# Shaping a minibinder against a nucleotidyltransferase

The target is a nucleotidyltransferase, or possibly one domain of it. The site spans helices, strands and loops, and mixes hydrophobic, polar and charged side chains.

Target sequence: MKLSKEDIQKIKTVLELSPVDKAYIFGSYARGDADMDSDIDILLELDYSQHIGLAFVKIKNDLEDILKKPVDLLTEKSISKHISSFIKSDKKLIYER

The binder has 84 residues in three helices, the first of which lies along the site.

Starting design: HTPEEEAKMWIKLYTLISMFDIDLFDIRNYVQHDHHLRRRYHHQLRIVRRKVKRLIRRLEREGFDEPAERAREAEAAIAAVLAQ

A model of the two together, with the target as the first chain:
């Protein structure tokens, strides 16, 4: 299962209102092997010139609301050695401001 | 456990760690003198801490030892910030 073009457009609509420079999907939805119980994995490059904290949780909540699915939300600063290879091989750019 | 299963646990953990790191940055840089905003950040950190504790229980139950150790470190770091 992949994200539909409609789902990608919903994501873009949320991110346009947010301090986000770029966004990528990764994991099972990026590979196309997601099932109904899969979380949507999103990597953000944030605009750190602003107060991000409460905005970060708001983005996660807004994405979950519009997509009707759980969202895992990461930043480039939080990528660790434990997950970097999984993200590198799978990620697809879906939004750029 | 498969590499994919373990990666899913790491991704869940790093989602919570990202929330903590971002909140901590704002607490240190932007909210020192705004009592209302500081309370909102502390409320959010308490929620994040509960989610981390719940994740620790799952990680321990399912045998994800390394993610569990890292999650315990994150829980302790959040607790330390809340105690300040």
């Amino acid at each position: 299962m992949k994200l539909s073009k409609e789902d990608i457009q919903k994501i873009k609509t949320v991110l346009e209102l947010s301090p986000v420079d770029k966004a990528y999907i990764f994991g099972s939805y990026a590979r196309g092997d997601a099932d109904m119980d899969s979380d949507i994995d999103i990597l953000l490059e944030l605009d750190y010139s602003q107060h991000i904290g409460l905005a970060f949780v708001k983005i996660k909540n807004d994405l979950e609301d519009i997509l009707k699915k759980p969202v895992d939300l990461l930043t480039e600063k939080s990528i660790s050695k434990h997950i970097s290879s999984f993200i590198k091989s799978d990620k697809k750019l879906i939004y750029e401001r | 456990h498969t590499p994919e299963e373990e990666a899913k646990m790491w991704i869940k953990l790093y989602t919570l760690i990202s929330m903590f790191d971002i909140d901590l940055f704002d607490i240190r840089n932007y909210v020192q003198h705004d009592h209302h905003l500081r309370r909102r950040y502390h409320h959010q950190l308490r929620i994040v801490r509960r989610k981390v504790k719940r994740l620790i229980r799952r990680l321990e139950r399912e045998g994800f030892d390394e993610p569990a150790e890292r999650a315990r470190e994150a829980e302790a770091a959040i607790a330390a910030v809340l105690a300040q």

Every structure and binding outcome here comes from prediction, and nothing has been measured. Each mutant is built on and compared with the baseline, the best design so far, and its substitutions carry forward only if it improves on that design. Target residues are always introduced as such, and all others belong to the binder.

## The middle of helix 1

Q: What does S18->D/I22->K do to the starting design?

A: Predicted binding is weaker. D18 keeps serine's hydrogen bond to target S78 and adds bonding to target T75. I22 rests against target I52, G53 and F56, whereas K22 leaves the glycine and reaches target L46, Y48 and T75. Placing charges in this largely hydrophobic area may cost more than the new bonds repay.

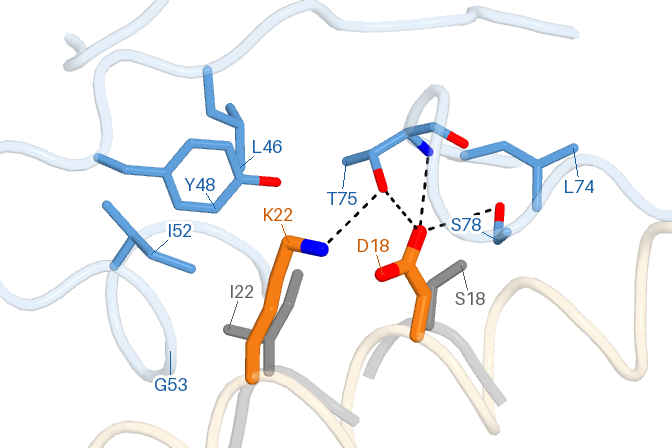
S18->D/I22->K beside target L46, Y48, I52, T75 and S78, with old side chains gray, new ones orange and target residues blue. Here and below, any dashes link polar atoms that lie close in one sampled model; the text follows the consensus of the predictions, so the two can differ.

Q: How does the same pair fare as part of S18->D/I22->K/E66->A?

A: This mutant underperforms in silico. D18 and K22 again bond to target T75, while A66 gives up glutamate's hydrogen bond to target H82. Removing that acid from helix 3 does not rescue the pair.

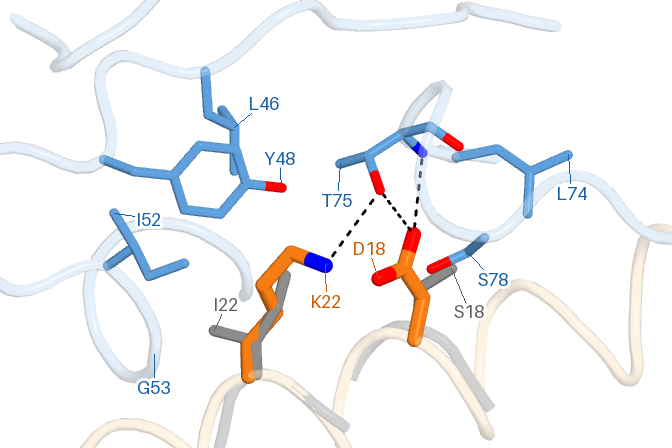
S18->D/I22->K in this mutant, near target L46, I52, T75 and S78.

## The flanks of the interface

Q: What follows from E4->Q/Q44->F?

A: The mutant is predicted to bind more weakly. Q4 loses the salt bridge from E4 to target R31 and only grazes target F86. F44 meets target V57 just as glutamine does, so it seems to offer little in return.

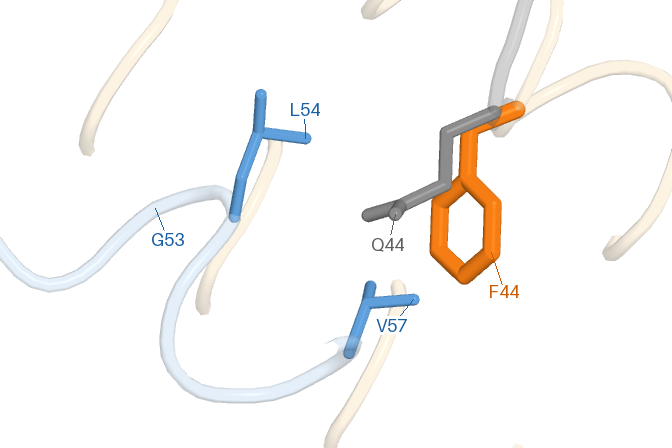
Q44->F opposite target G53, L54 and V57.

Q: How does K12->L/Y41->F compare with the baseline?

A: Its predicted binding is far weaker. Leucine cannot replace the salt bridge from K12 to target D39, and F41 keeps target L54 but loses target G53. The hydrogen bond from T15 to the backbone of target L73 also disappears. The missing charge pair is a plausible cause, though it is not isolated.

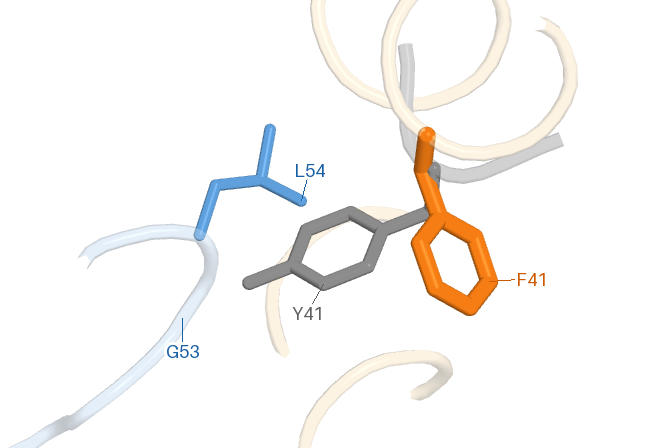
Y41->F next to target G53 and L54.

Q: What happens with K12->F/E66->R?

A: It underperforms by a wide margin in silico. The substitutions remove the partners of target D39 and H82, but the binder cannot be placed reliably, so its new contacts are unknown.

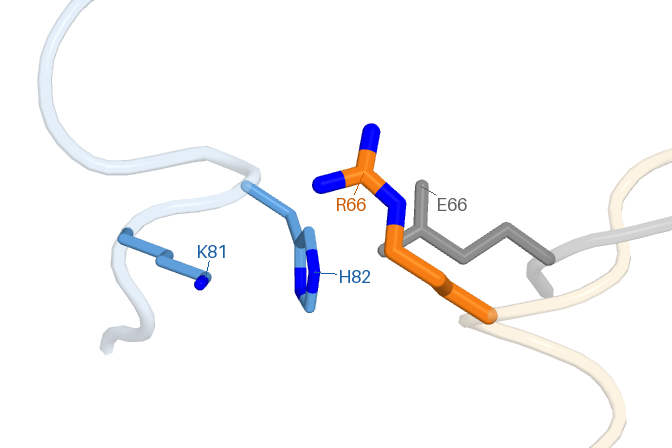
E66->R near target K81 and H82, with the mutant laid onto the baseline's pose.

## Along the face of helix 1

Q: What is the effect of A7->V/T15->F?

A: Modelled binding weakens. V7 touches target F86, as alanine does. F15 adds contact with target F56 but has no hydroxyl to bond to the backbone of target L73, and the salt bridge from E4 to target R31 is lost. Position 15 may suit a small polar side chain.

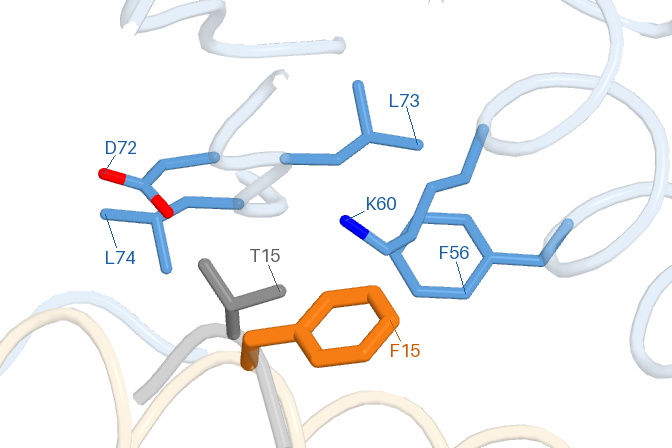
T15->F among target F56, K60, D72 and L73.

Q: Where does W10->H/R40->S leave the design?

A: Predicted binding is much weaker. W10 covers target H82 and I83, while the smaller histidine reaches only the former. S40 retains just a trace of arginine's contact with target L54, and M19 comes away from target F56 and K60. Thinner packing probably contributes.

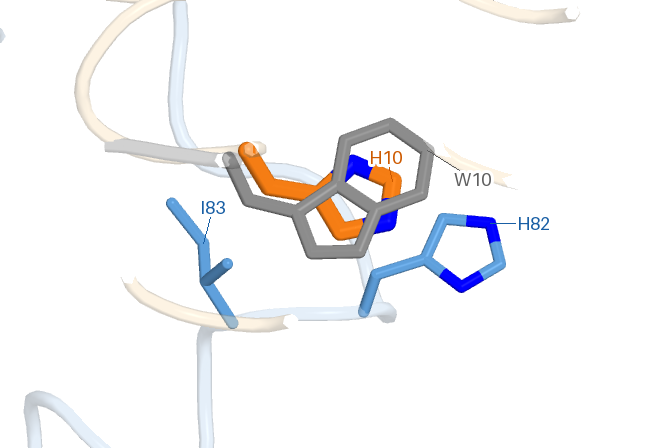
W10->H beside target H82 and I83.

Q: What comes of Y14->W/S18->Q?

A: The baseline outperforms it in silico. W14 gains a hydrogen bond to target S80 but loses tyrosine's contact with target I83. Q18 extends to target L74 and bonds to target T75. As with aspartate, a richer network at position 18 comes without an overall gain.

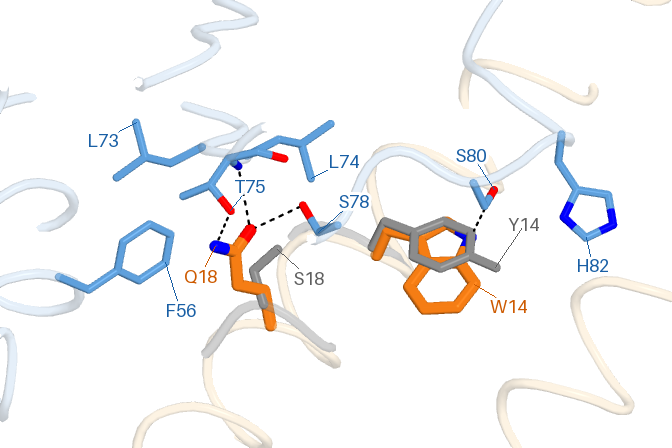
Y14->W/S18->Q with target F56, L74, T75, S78 and S80.

Q: How does I11->V/E66->M fare?

A: Binding is predicted to be weaker. V11 retains isoleucine's neighbors, target F26, D72 and I83, while M66 drops the hydrogen bond to target H82. That loss or a looser fit of valine could be responsible, despite a new salt bridge from K12 to target D72.

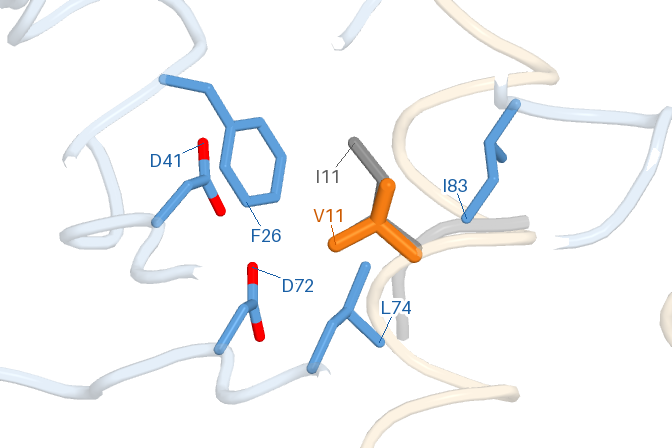
I11->V among target F26, D72, L74 and I83.

## Around target G53, L54 and V57

Q: What does A7->P/Q44->F do?

A: Predicted binding is about the same, so the baseline stays. P7 remains against target F86, and F44 adds target L54 to its contact with target V57. Y14 also touches more of the target. These gains may offset losing the E4 salt bridge and the T15 hydrogen bond.

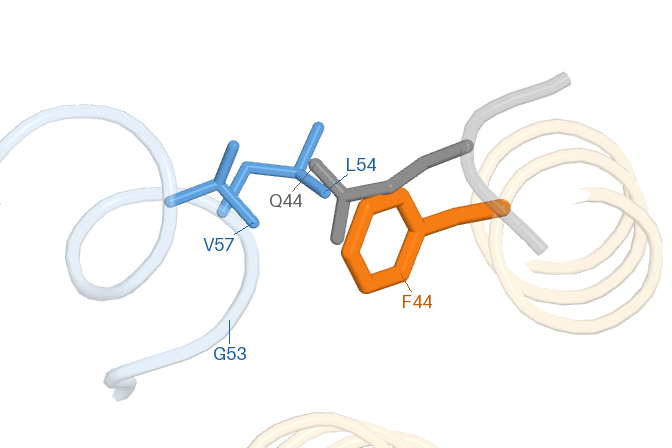
Q44->F in this mutant, facing target G53, L54 and V57.

Q: What results from D23->Y/Y30->D?

A: The pair underperforms in silico. D23 only skims target G53 and L54, whereas Y23 settles onto target G53 and V57. D30 stays against target H51 and adds a hydrogen bond to it. These local gains do not explain the result, although T15 loses its bond to target L73 and S18 leaves target F56.

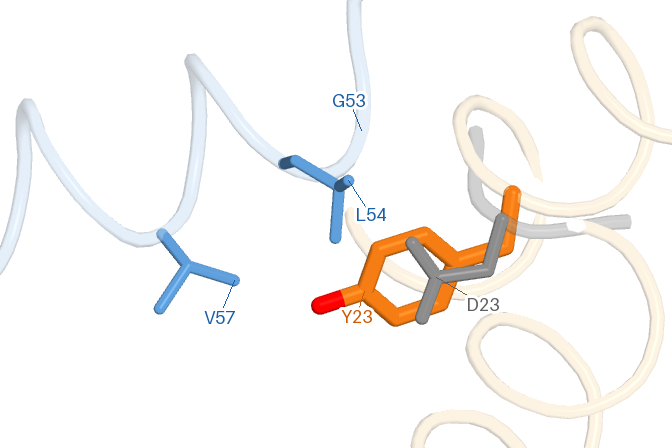
D23->Y near target G53, L54 and V57.

Q: How does K8->R/D23->L/V81->A compare?

A: Predicted binding is stronger, and this mutant becomes the baseline. L23 brushes target G53, L54 and V57, a nonpolar patch that plausibly suits leucine better than aspartate. R8 approaches the like-charged target R31, where lysine has no lasting contact, and position 81 stays off the interface. T15 and E66 lose their hydrogen bonds to the target, so the contacts explain the gain poorly, and no single substitution can take the credit.

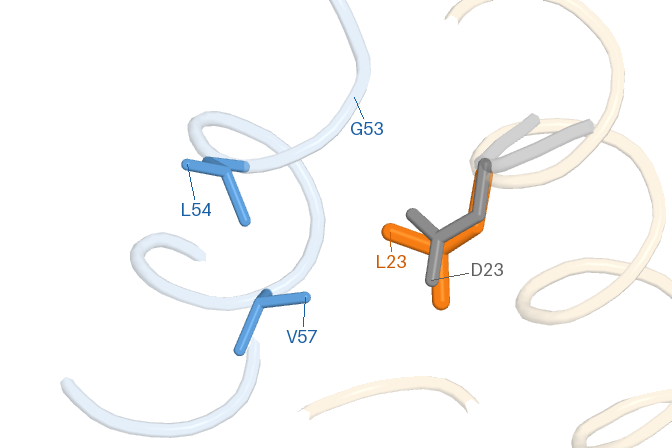
D23->L alongside target G53, L54 and V57.

Q: What happens when P3->R/L23->E is made on this baseline?

A: Computed binding weakens. Position 3 grazes target F86 with either side chain, and E23 lightly touches target L54 and V57. Returning an acid to this nonpolar patch may be unfavorable, even though T15 recovers its bond to target L73.

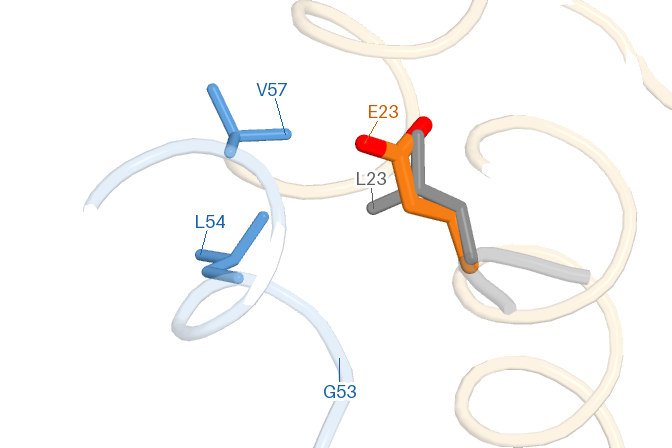
L23->E facing target G53, L54 and V57.

## The early turns of helix 1

Q: What is the outcome of A7->F/K12->P/L37->M?

A: In silico, the mutant underperforms. F7 reaches beyond target F86 to target F26 and I83, and M37, like leucine, hardly meets target L54. P12 loses the salt bridge to target D39 and may also strain the helix, which could outweigh the added aromatic contact.

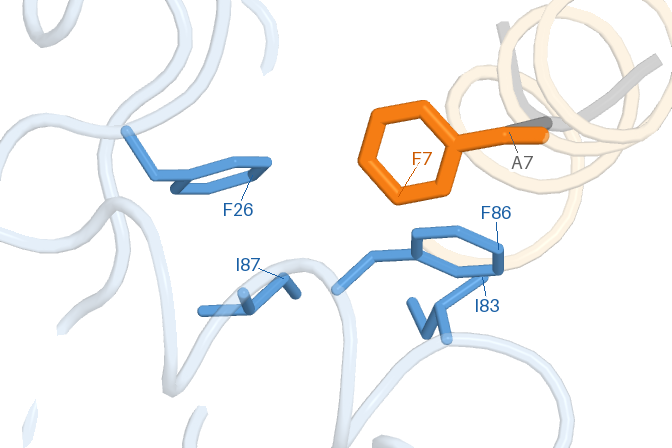
A7->F among target F26, I83 and F86.

Q: What does T15->K/L37->F change?

A: Predicted binding becomes far weaker. Where T15 simply touches target D72, K15 forms salt bridges with target D41 and D72. However, K12 loses its bridge to target D39, and F37 gives up a faint contact with target L54. New charge pairs apparently need not compensate for an existing one.

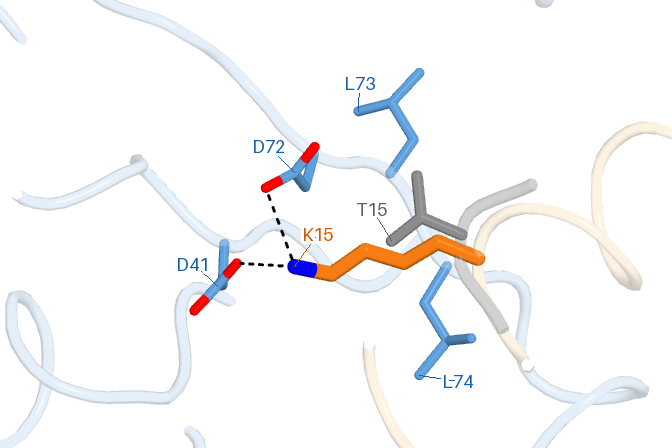
T15->K with target D41, D72, L73 and L74.

Q: How does I11->D/Y41->W turn out?

A: It underperforms heavily in silico, and the binder shifts on the target. D11 leaves isoleucine's partners, target F26 and I83, for target F86, while W41 trades target G53 for target V57. W10 parts from target H82, K12 loses its salt bridge, and S18 loses its bond to target S78. A charge at a hydrophobic position is a likely trigger, though the bulkier tryptophan may contribute.

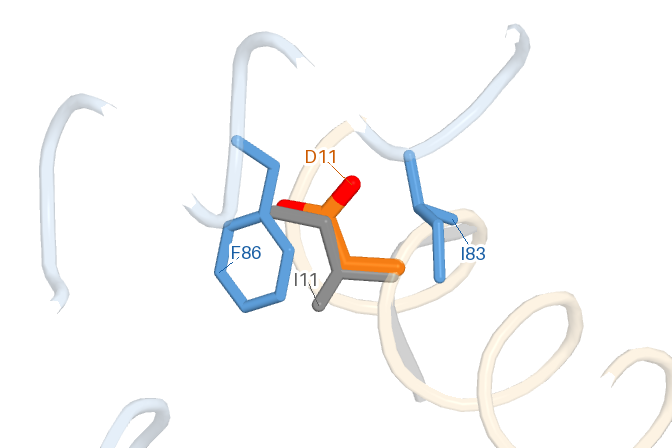
I11->D near target I83 and F86, with the baseline binder laid onto the new pose.

## Helix 1 and the target's hydrophobic patches

Q: What follows from A7->V/I22->P?

A: The mutant outperforms the baseline in silico, and both substitutions carry forward. V7 stays on target F86. P22 keeps target I52 and F56 and exchanges target G53 for target L46. This hydrophobic contact may help, but proline usually disturbs a helix and I11 loses target F26 and I83, so the explanation is incomplete.

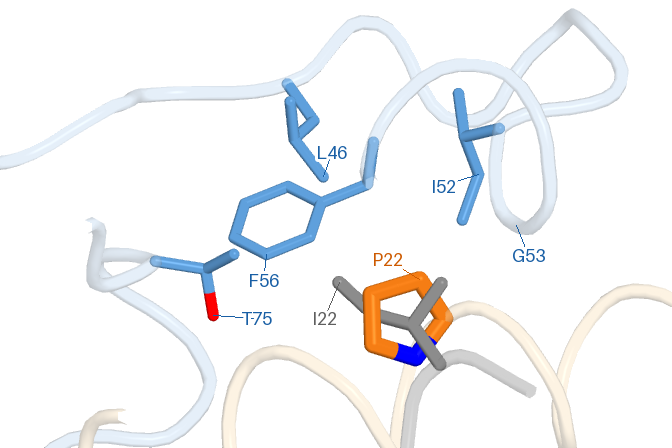
I22->P beside target L46, I52, G53 and F56.

Q: What is the effect of P22->F/D34->N?

A: Predicted binding is stronger, making this the new baseline. F22 keeps target L46, I52 and F56 and adds target Y48 and T75. Elsewhere, E4 pairs with target R31, and target I83 meets I11 in place of W10 and Y14. Loop position 34 has no lasting target contact either way, so a ring filling the hydrophobic pocket is the likelier cause, though it is not tested alone.

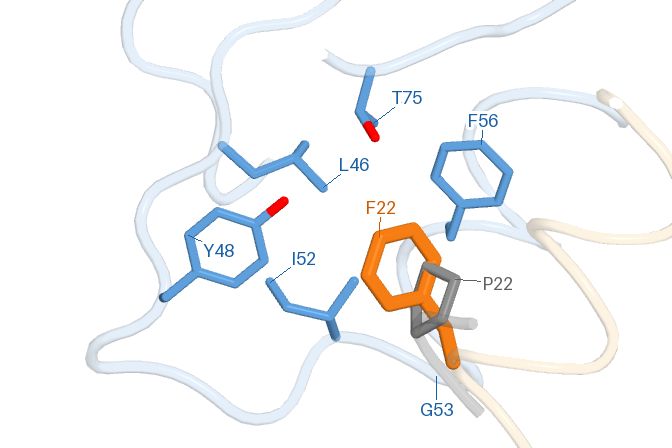
P22->F among target L46, Y48, I52, F56 and T75.

Q: Where does V7->A/Y14->L leave the design?

A: Predicted binding is essentially unchanged, and the baseline stands. A7 still touches target F86, although I11 no longer does. L14 contacts target I83 in place of tyrosine's partner, target S80, which may be a roughly even trade.

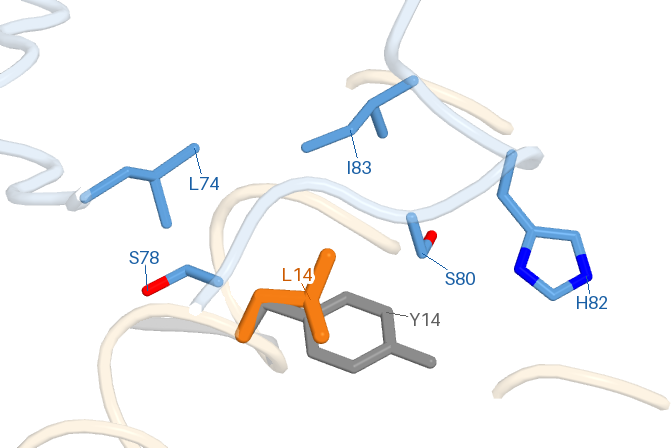
Y14->L near target S80, H82 and I83.

## The whole interface

The best design is the one produced by P22->F/D34->N. It differs from the start by A7->V/K8->R/I22->F/D23->L/D34->N/V81->A. Its predicted binding is far stronger than the starting design's, and its interface is modelled with confidence.

Final design: HTPEEEVRMWIKLYTLISMFDFLLFDIRNYVQHNHHLRRRYHHQLRIVRRKVKRLIRRLEREGFDEPAERAREAEAAIAAALAQ

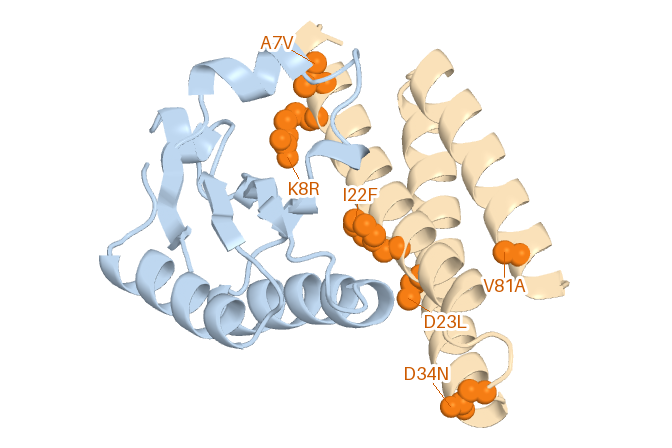
The final complex, with the target pale blue, the binder pale orange and side chains that differ from the start as orange spheres.

## What this target wants from a binder

The predictions favor a helix that combines hydrophobic packing with well-placed charges. Because substitutions come in groups, preferences at single positions remain inferences.

Position 22 appears best served by phenylalanine against target L46, Y48, I52 and F56, and position 23 by leucine over target G53, L54 and V57. M19 continues this nonpolar surface. Earlier in the helix, the predictions favor keeping isoleucine at 11, near target I83, and tryptophan at 10, against target H82. Position 7 accepts alanine, valine or proline beside target F86.

Among the charges, lysine at 12 has the best support, since every mutant that loses its bridge to target D39 underperforms in silico. In the final model, E4 also pairs with target R31, and R8 with target D41 and D72. Small hydroxyl side chains suit positions 15 and 18, where they bond to the backbone of target L73 and to target S78, respectively.

The predictions disfavor mutants that replace K12, shrink W10, enlarge T15 or S18, put an acid at 11 or 23, or put lysine at 22. They also give little reason to pursue extra hydrogen bonds or salt bridges at the expense of existing packing and charge pairs.